Engineer: Which surface of the target does the binder cover?

Analyst: A broad, largely nonpolar stretch of helices and loops, with some polar and charged patches, on an NR LBD domain-containing protein from Tylenchina. All structures and binding outcomes here are computed predictions, with no assay behind them.

Engineer: The target sequence is: MLMNLLNTEIKISRGDTLKDPAEIYPLHITIREVIENPSKIKGKRTEMRYEPYRMAKNEELCLIVYRRVLAAIDWVEYLAEMVDGLSTDDRIALVKSCFAPLLLFKCSARTAMVTEKDDILCLSNFAFVPRNIAKAYTDTYHLDNSLVERLINELVKPFRKLKITEEEVVCLSAIIVLNPMAKDLSETGIQKIS

The starting minibinder, 91 residues in four helices, is: MSSDDFWDLLFKLLEILFAYIDIADNLSPEEEEKMDKEAKKIVKLYHPNLTDEEIDELMEEGDKISRSPEAKKKAKKARKEIIDFLKDLKK

The predicted pose of the binder on its target:
């Protein structure tokens, strides 16, 4: 079980193409279409790496989000098999419930694992957002970035202090995905993932 | 926290990050240089094996792409599209 979760995380993170995300996304395809015909996104999964090489610019954030949708679908599809199958509607319900918390969790946990200081938030395309670097000019534009600072203080710092492991990341990912409180989850779906 | 609470948090975070990028794209040349110096310090901290020249090349290539009028227009459209997509996904 744990080894299969670890292998799944590696497979999802590596993707299946070397193309630039800007060449691929957006895909103009629904979650239902992907679940009903998985071949439609074959070769559309770029690599997700959190090592910080550049400050986030332009549409990189949009590309990161599209990639994270595919990752959420992949986790739901894998875990649905592990619980003896789920209907298409139940899989869609789990994607909708897990996408936001899974994205926030992964960015925070991976930042803790690839950084030694509490100065940046890492994103899955080698990009980062600095905690404080914008303050000097954000005062001119009244930007409130306190949420980035809260994510660093409330998630990244605790994960780093706990020395969160790959095993813990994949186990928590499975817990986030298999949410029995997901909106519109069927009675059968609730029973299978409980 | 509910799934809806995490969606609200994600939308707020995206709003902040998009505003940050807009500010960065409209900096004066002097402000731009200051921002680039701070970014370079961070990259050097986490990648001590990269030379100054390698970092400068990465930053210059990114700047060429991000600052064109075409890239700025494309980015604005992409943001509306991703927000609309996420709202539909949440429904």
């Amino acid at each position: 079980m744990l080894m299969n979760l670890l292998n799944t995380e590696i497979k999802i993170s590596r993707g299946d193409t070397l193309k630039d995300p800007a060449e691929i996304y957006p895909l103009h395809i629904t979650i239902r279409e992907v679940i009903e015909n998985p071949s439609k996104i074959k070769g559309k999964r770029t690599e997700m790496r959190y090592e910080p090489y550049r400050m986030a610019k332009n549409e990189e954030l949009c590309l990161i989000v599209y990639r994270r949708v595919l990752a959420a679908i992949d986790w739901v599809e894998y875990l649905a098999e592990m619980v003896d199958g789920l209907s298409t509607d139940d899989r869609i319900a789990l994607v909708k419930s897990c996408f936001a918390p899974l994205l926030l969790f992964k960015c925070s946990a991976r930042t803790a694992m690839v950084t030694e200081k509490d100065d940046i938030l890492c994103l899955s395309n080698f990009a980062f957002v600095p905690r404080n670097i914008a303050k000097a000019y954000t005062d001119t534009y009244h930007l409130d970035n306190s949420l980035v600072e809260r994510l660093i203080n409330e998630l990244v710092k605790p994960f780093r202090k706990l020395k969160i492991t790959e095993e813990e990341v994949v186990c928590l990912s499975a817990i986030i995905v298999l949410n029995p409180m997901a909106k519109d989850l069927s009675e059968t779906g609730i029973q299978k993932i409980s | 926290m509910s799934s809806d609470d995490f969606w609200d948090l994600l939308f707020k975070l995206l709003e902040i990050l998009f505003a940050y990028i807009d500010i960065a794209d409209n900096l004066s040349p002097e402000e731009e240089e200051k921002m680039d110096k701070e970014a370079k310090k961070i990259v050097k901290l986490y990648h001590p094996n990269l030379t100054d020249e390698e970092i400068d090349e990465l930053m210059e290539e990114g700047d060429k792409i991000s600052r064109s009028p075409e890239a700025k227009k494309k980015a604005k459209k992409a943001r509306k599209e991703i927000i609309d997509f996420l709202k539909d996904l949440k429904k």

We compare each mutant with the template, the best design so far. What happens with binder Tyr20 to Phe and Ile21 to Leu, both in helix 1?

Analyst: Predicted affinity is higher, and both swaps enter the template. Phe20 keeps the tyrosine's contacts with target Met55 and Pro130 and adds Val129, Ile133 and Leu143, nonpolar neighbours that may suit a ring without a hydroxyl. Leu21 still meets target Lys57 and Asn58 but also reaches Ala56 and Leu61. Binder Asp22 and Asp25 gain hydrogen bonds to Asn58. Neither swap can be credited alone.

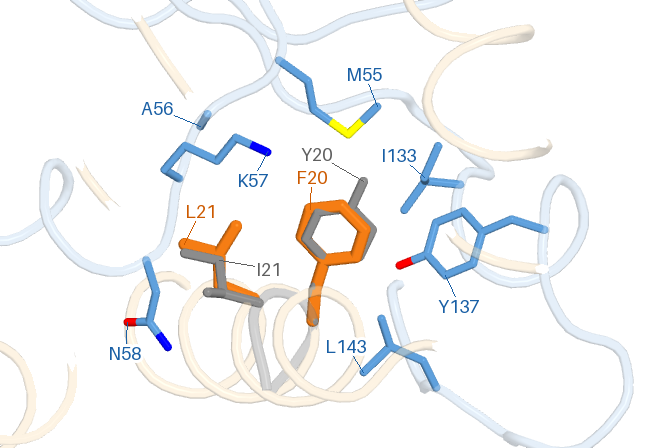
Tyr20 to Phe and Ile21 to Leu near target Met55, Asn58 and Ile133, with old side chains gray, new ones orange and target residues blue. Here and below, any dashes link polar atoms that lie close in one sampled model; the text counts only contacts that most of the models share.

Engineer: What about Glu81 to Tyr, in the binder's helix 4?

Analyst: This gives higher predicted affinity, so Tyr81 is carried forward. The glutamate only grazes target Pro26, His28 and Tyr66, whereas the tyrosine rests against them. A flat aromatic side chain probably fits among those rings better than a flexible, charged one.

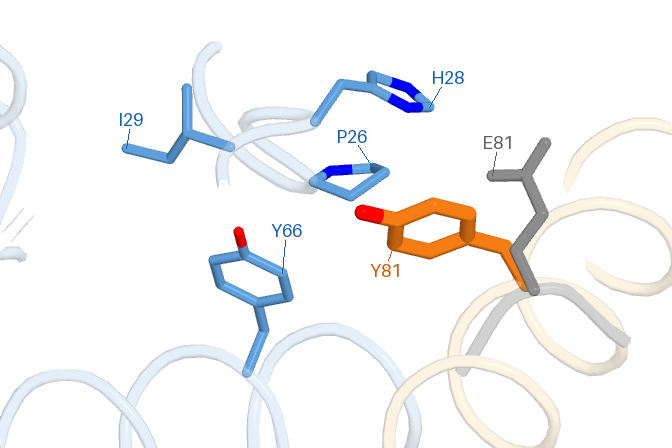
Glu81 to Tyr beside target Pro26, His28 and Tyr66.

Engineer: And Asp25 to Trp in helix 1, with Ala39 to Arg in helix 2?

Analyst: Predicted affinity is far lower, and the template stays. In it, Asp25 hydrogen-bonds to target Asn58 and Ala39 touches target Met55. The mutant has no reliable bound arrangement, so its contacts are unknown. Losing that bond or forcing a long, charged arginine against the methionine could each be responsible.

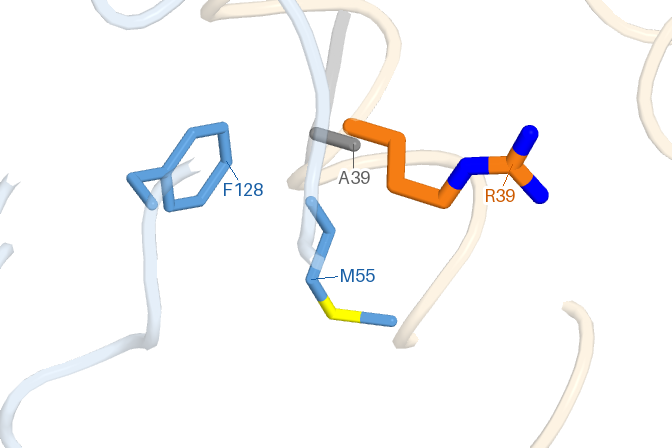
Ala39 to Arg with target Met55 and Phe128.

Engineer: How does Leu21 to Pro fare alongside Glu38 to Arg, in helix 2?

Analyst: The pair has far lower predicted affinity and is dropped. Its position on the target is too uncertain to read. In the template, Leu21 lies against target Ala56, Lys57, Asn58 and Leu61, while Glu38 hardly reaches target Ala136. Proline lacks the backbone amide hydrogen a helix needs, making it the likelier cause, though the charge reversal may contribute.

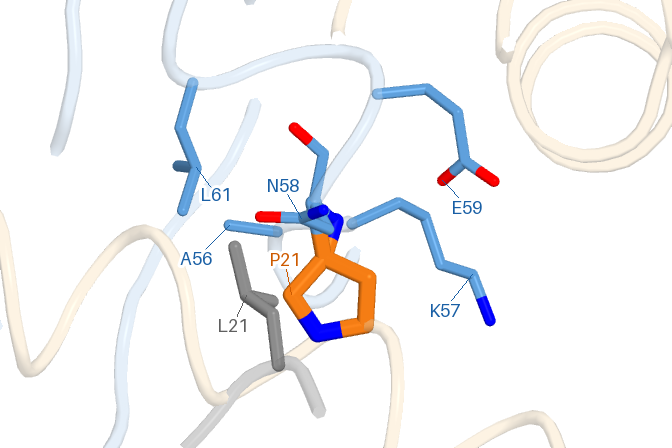
Leu21 to Pro near target Ala56, Lys57, Asn58 and Leu61.

Engineer: Suppose Leu21 goes back to Ile, with Tyr46 to Asn in helix 2?

Analyst: Predicted affinity ends up much lower, so neither is kept. Ile21 loses target Ala56 and Lys57. Tyr46 spreads across target Pro52, Thr115, Glu116, Asp119 and Ile120, hydrogen-bonding to Asp119 and the Lys117 backbone. Asn46 bonds to Thr115 and Asp119 but gives up Pro52 and Glu116. Small polar contacts may be a poor substitute for the ring's coverage, although the two swaps are confounded.

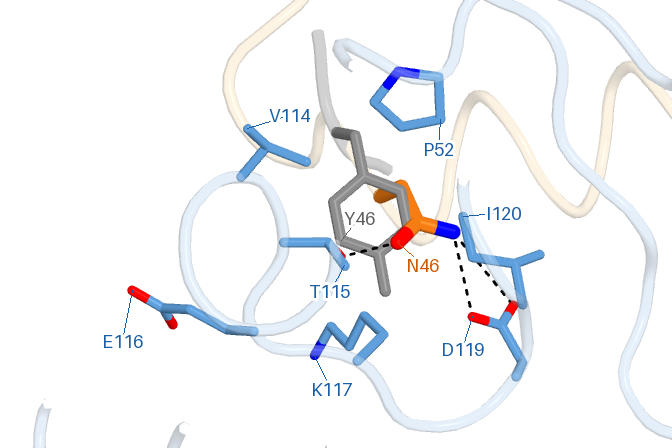
Tyr46 to Asn among target Pro52, Thr115, Lys117, Asp119 and Ile120.

Engineer: What comes of Ile16 to Glu, in helix 1, with Ala39 to Ile?

Analyst: Predicted affinity is higher, and this mutant becomes the template. Ile16 touches target Leu143 and Leu147. Glu16 keeps Leu147, meets Asp144 and Asn145, and hydrogen-bonds to the backbone of Ser146 and Leu147. It sits near the like charge of Asp144, which a new salt bridge from binder Lys12 to that aspartate may offset. Ile39 extends alanine's contact with target Met55 to Phe128 and Pro130, apparently filling nonpolar space. Either swap, or both, could supply the gain.

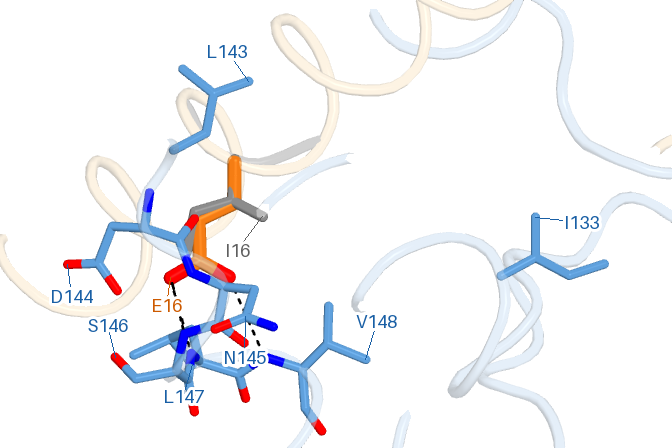
Ile16 to Glu beside target Asp144, Asn145, Ser146 and Leu147.

Engineer: How about Glu31 to Gln in helix 2, and Ile82 to Leu in helix 4?

Analyst: Predicted affinity is about the same, leaving the template in place. Gln31 settles against target Tyr137, which the glutamate only brushes. Leu82 meets target Cys62, Val65 and Tyr66 just as isoleucine does, a conservative exchange on a mostly nonpolar patch.

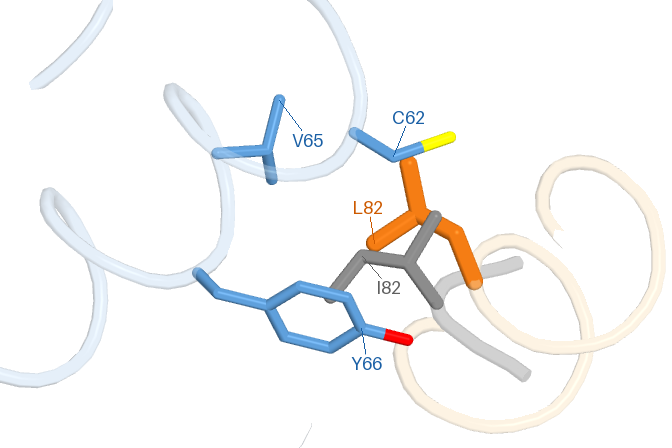
Ile82 to Leu against target Cys62, Val65 and Tyr66.

Engineer: And Ile82 to Leu with Leu45 to Ser, in helix 2?

Analyst: There is no real change in predicted affinity, and neither is adopted. Leu82 again keeps the isoleucine's partners. Where Leu45 leans on target Lys117, Ser45 hydrogen-bonds to it. Lysine offers both a hydrocarbon stem and polar groups, which may explain why either serves.

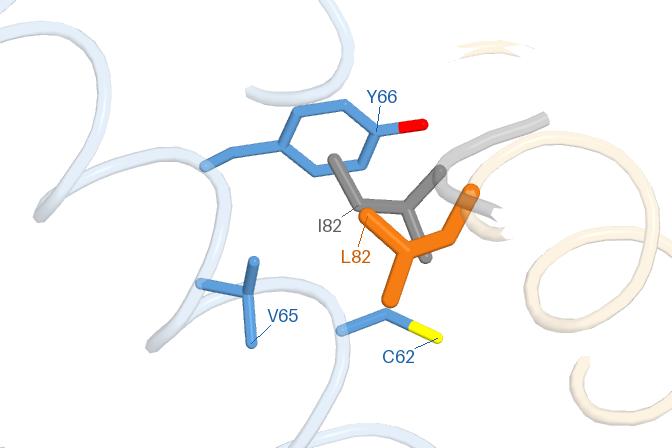
Ile82 to Leu with target Cys62, Val65 and Tyr66 around it.

Engineer: What does Phe18 to Ser do in helix 1, paired with Leu21 to Ile?

Analyst: Predicted affinity stays roughly level, so the template holds. Ser18 trades the ring's contact with target Leu61 for hydrogen bonding to target Asn58. Ile21 keeps the leucine's partners and adds target Lys57. Its tolerance here points toward Asn46 as the cause of the earlier loss, though the background differs.

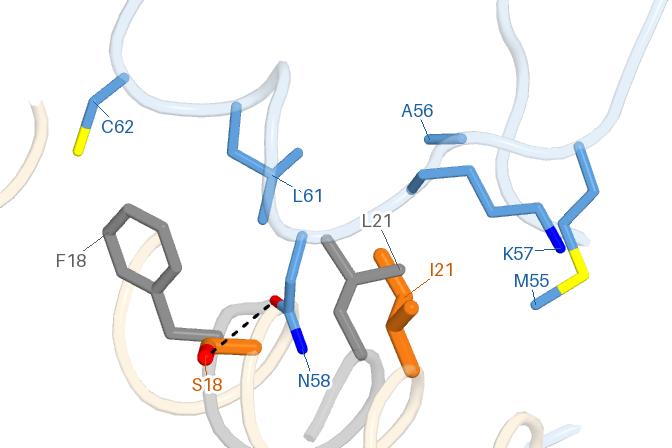
Leu21 to Ile and Phe18 to Ser near target Lys57, Asn58 and Leu61.

Engineer: What about Ile82 to Leu by itself?

Analyst: It leaves predicted affinity essentially unchanged and is not kept. Target Cys62, Val65 and Tyr66 remain its partners, so the branching seems to matter little. That suggests its earlier companions, Gln31 and Ser45, are also close to neutral.

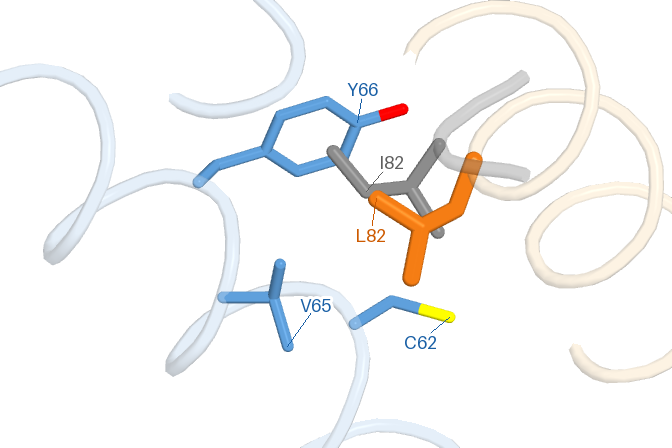
Ile82 to Leu facing target Cys62, Val65 and Tyr66.

Engineer: And Leu21 to Asn, with Phe85 to Trp in helix 4?

Analyst: Far lower predicted affinity rules this pair out. Asn21 hydrogen-bonds to target Asn58 and the Ala56 backbone but loses the leucine's contact with target Leu61. Trp85 keeps target Val69 and exchanges Ile31 for Tyr66. The new bonds may not repay the lost nonpolar contact, or the larger ring may fit poorly.

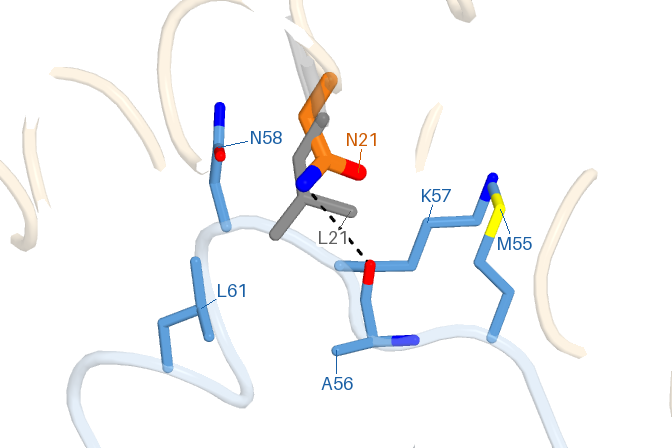
Leu21 to Asn beside target Ala56, Lys57, Asn58 and Leu61.

Engineer: What if Phe6 to Ala, in helix 1, accompanies Leu45 to Ser?

Analyst: Predicted affinity is comparable, and the template stands. Ala6 still touches target Ala100 and Pro101, so the phenylalanine ring may add little there. Ser45 again replaces leucine's nonpolar contact with a hydrogen bond to target Lys117.

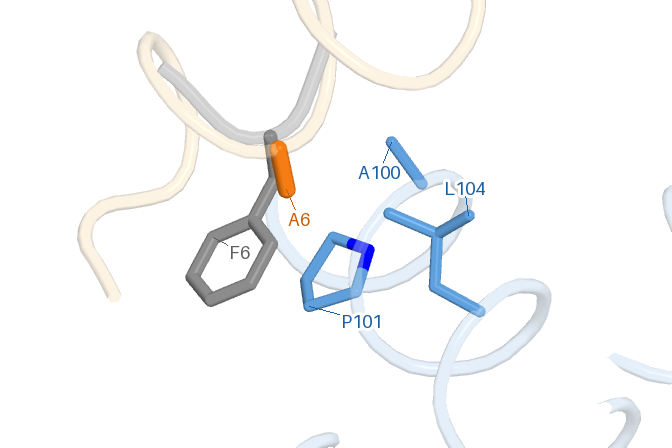
Phe6 to Ala near target Ala100, Pro101 and Leu104.

Engineer: How do Leu21 to Phe and Phe85 to Leu compare?

Analyst: Together they make little difference to predicted affinity, and neither goes forward. Phe21 retains target Ala56, Asn58 and Leu61 and adds Lys57. Leu85 covers target Ile31 and Val69 as phenylalanine does. Both sites appear to allow some variation in nonpolar shape.

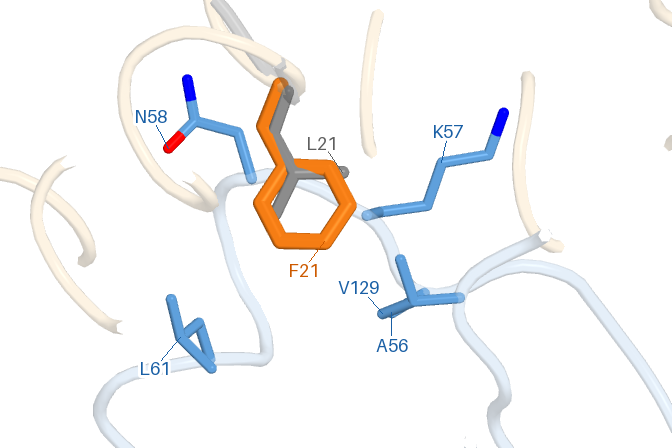
Leu21 to Phe among target Ala56, Lys57, Asn58 and Leu61.

Engineer: What about Lys12 to Gln, in helix 1, with Tyr46 to Leu?

Analyst: The template stays, since predicted affinity is about equal. Gln12 exchanges the salt bridge to target Asp144 for a hydrogen bond to Ser146, still touching Leu147. Leu46 lacks the tyrosine's hydrogen bonds but lies against target Pro52, Lys117, Ile120 and Phe128. Nonpolar coverage may therefore matter more there than the hydroxyl.

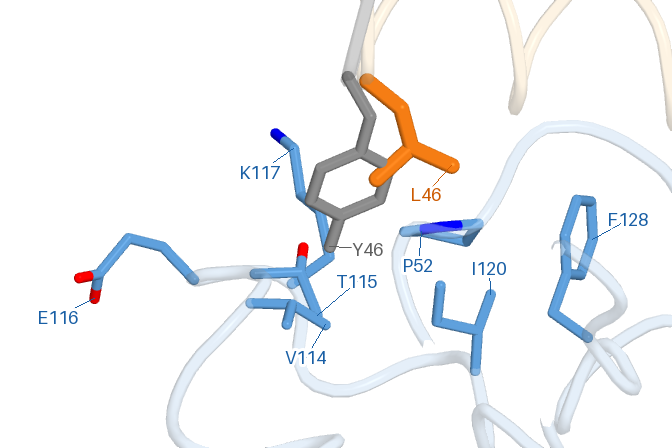
Tyr46 to Leu near target Pro52, Lys117, Ile120 and Phe128.

Engineer: And Val43 to Ile, in helix 2?

Analyst: Predicted affinity barely moves, so valine remains. Ile43 keeps target Phe128 and reaches Tyr53, but binder Leu50 loses Tyr53 and binder Ile39 loses target Pro130. The extra carbon seems merely to redistribute contacts.

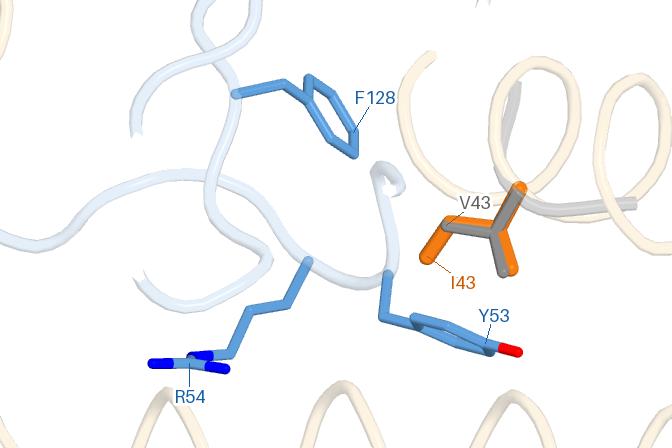
Val43 to Ile beside target Tyr53 and Phe128.

Engineer: What follows from Leu86 to Val, in helix 4?

Analyst: Predicted affinity is far lower, and leucine stays. Both side chains touch target Phe99, and the contact that disappears is binder Asp25's hydrogen bond to target Asn58. That hardly explains so large a loss. Valine is shorter and less favorable in helices, but either reason is conjecture.

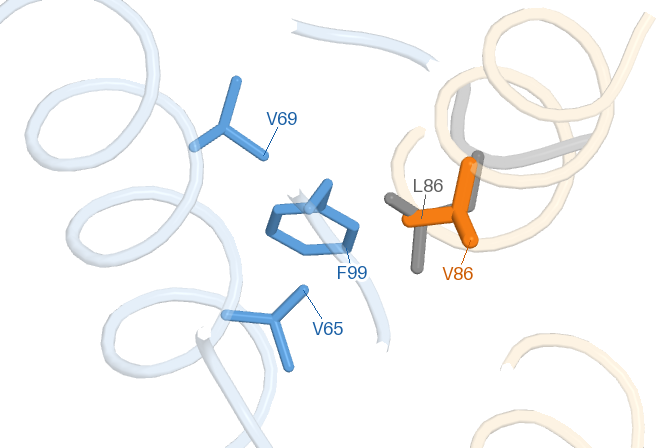
Leu86 to Val with target Val65, Val69 and Phe99.

Engineer: How does Tyr46 to Asp fare?

Analyst: Its predicted affinity is much lower, so tyrosine is retained. In place of the ring's broad contact, Asp46 makes just a hydrogen bond to target Thr115. It also brings negative charge toward a loop carrying target Glu116 and Asp119. Alongside the asparagine and leucine mutants, this suggests the site needs nonpolar bulk.

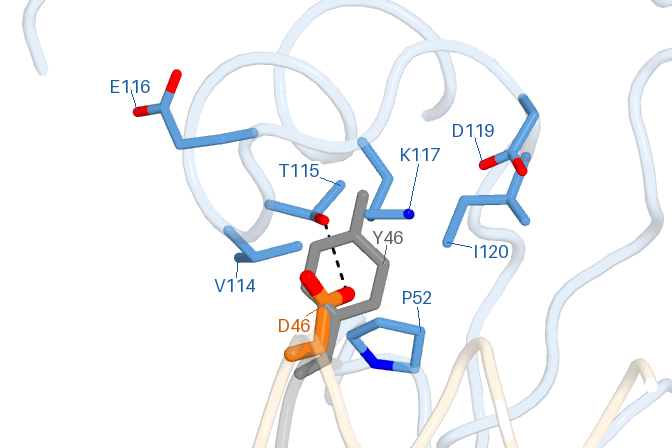
Tyr46 to Asp among target Pro52, Thr115, Glu116, Asp119 and Ile120.

Engineer: And Leu14 to Val, in helix 1?

Analyst: Predicted affinity is lower, and the swap is discarded. Leu14 rests on target Leu61, while Val14 has no consistent contact with the target. The shorter side chain probably cannot span the gap.

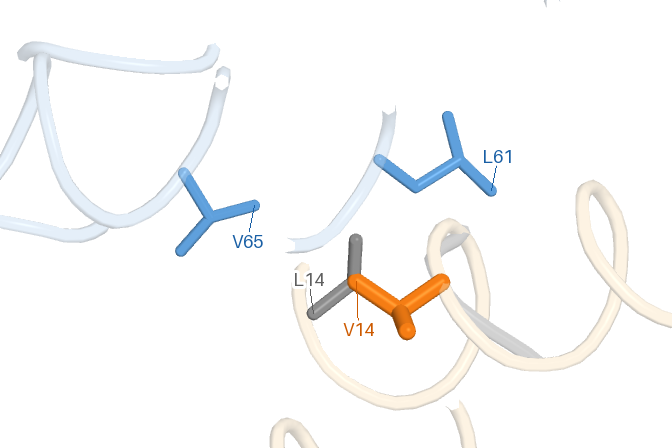
Leu14 to Val near target Leu61 and Val65.

Engineer: Which design is best overall?

Analyst: The template carrying Ile16 to Glu, Tyr20 to Phe, Ile21 to Leu, Ala39 to Ile and Glu81 to Tyr. Its predicted affinity is far higher than the starting design's, and its interface is confidently modelled.

Its sequence is: MSSDDFWDLLFKLLEELFAFLDIADNLSPEEEEKMDKEIKKIVKLYHPNLTDEEIDELMEEGDKISRSPEAKKKAKKARKYIIDFLKDLKK

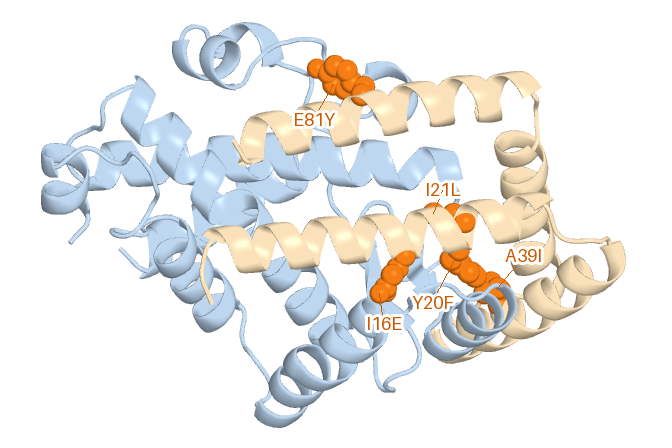
The whole final complex, with the target pale blue, the binder pale orange and side chains that differ from the start as orange spheres.

Engineer: So what does this target want from a binder?

Analyst: The predictions favor broad nonpolar coverage with a few well-placed polar groups. On binder helix 1, they favor leucine's reach at 14 and a sizeable nonpolar residue at 21, both meeting target Leu61. Phe20 near target Met55 and Pro130, and Glu16 at the target's Ser146 and Leu147 backbone, belong to improved pairs, so their individual worth is uncertain. Binder Trp7, Leu10, Leu13 and Leu17 also line the interface but are untested.

On helix 2, the predictions favor Tyr or Leu at 46, over target Pro52 and Ile120, and probably Ile at 39, against target Met55 and Phe128. On helix 4, they favor Tyr81 among the rings of target Pro26, His28 and Tyr66, Ile or Leu at 82, Phe or Leu at 85, and Leu86 against target Phe99. Binder positions 6, 12, 18, 31, 43 and 45 tolerate the alternatives tried.

They argue against shortening 14 or 86 to valine, and against a small polar or acidic residue at 46. Pro or Asn at 21, Trp at 25 or 85, and Arg at 38 or 39 also warrant caution, though each appears only within a pair of much lower predicted affinity.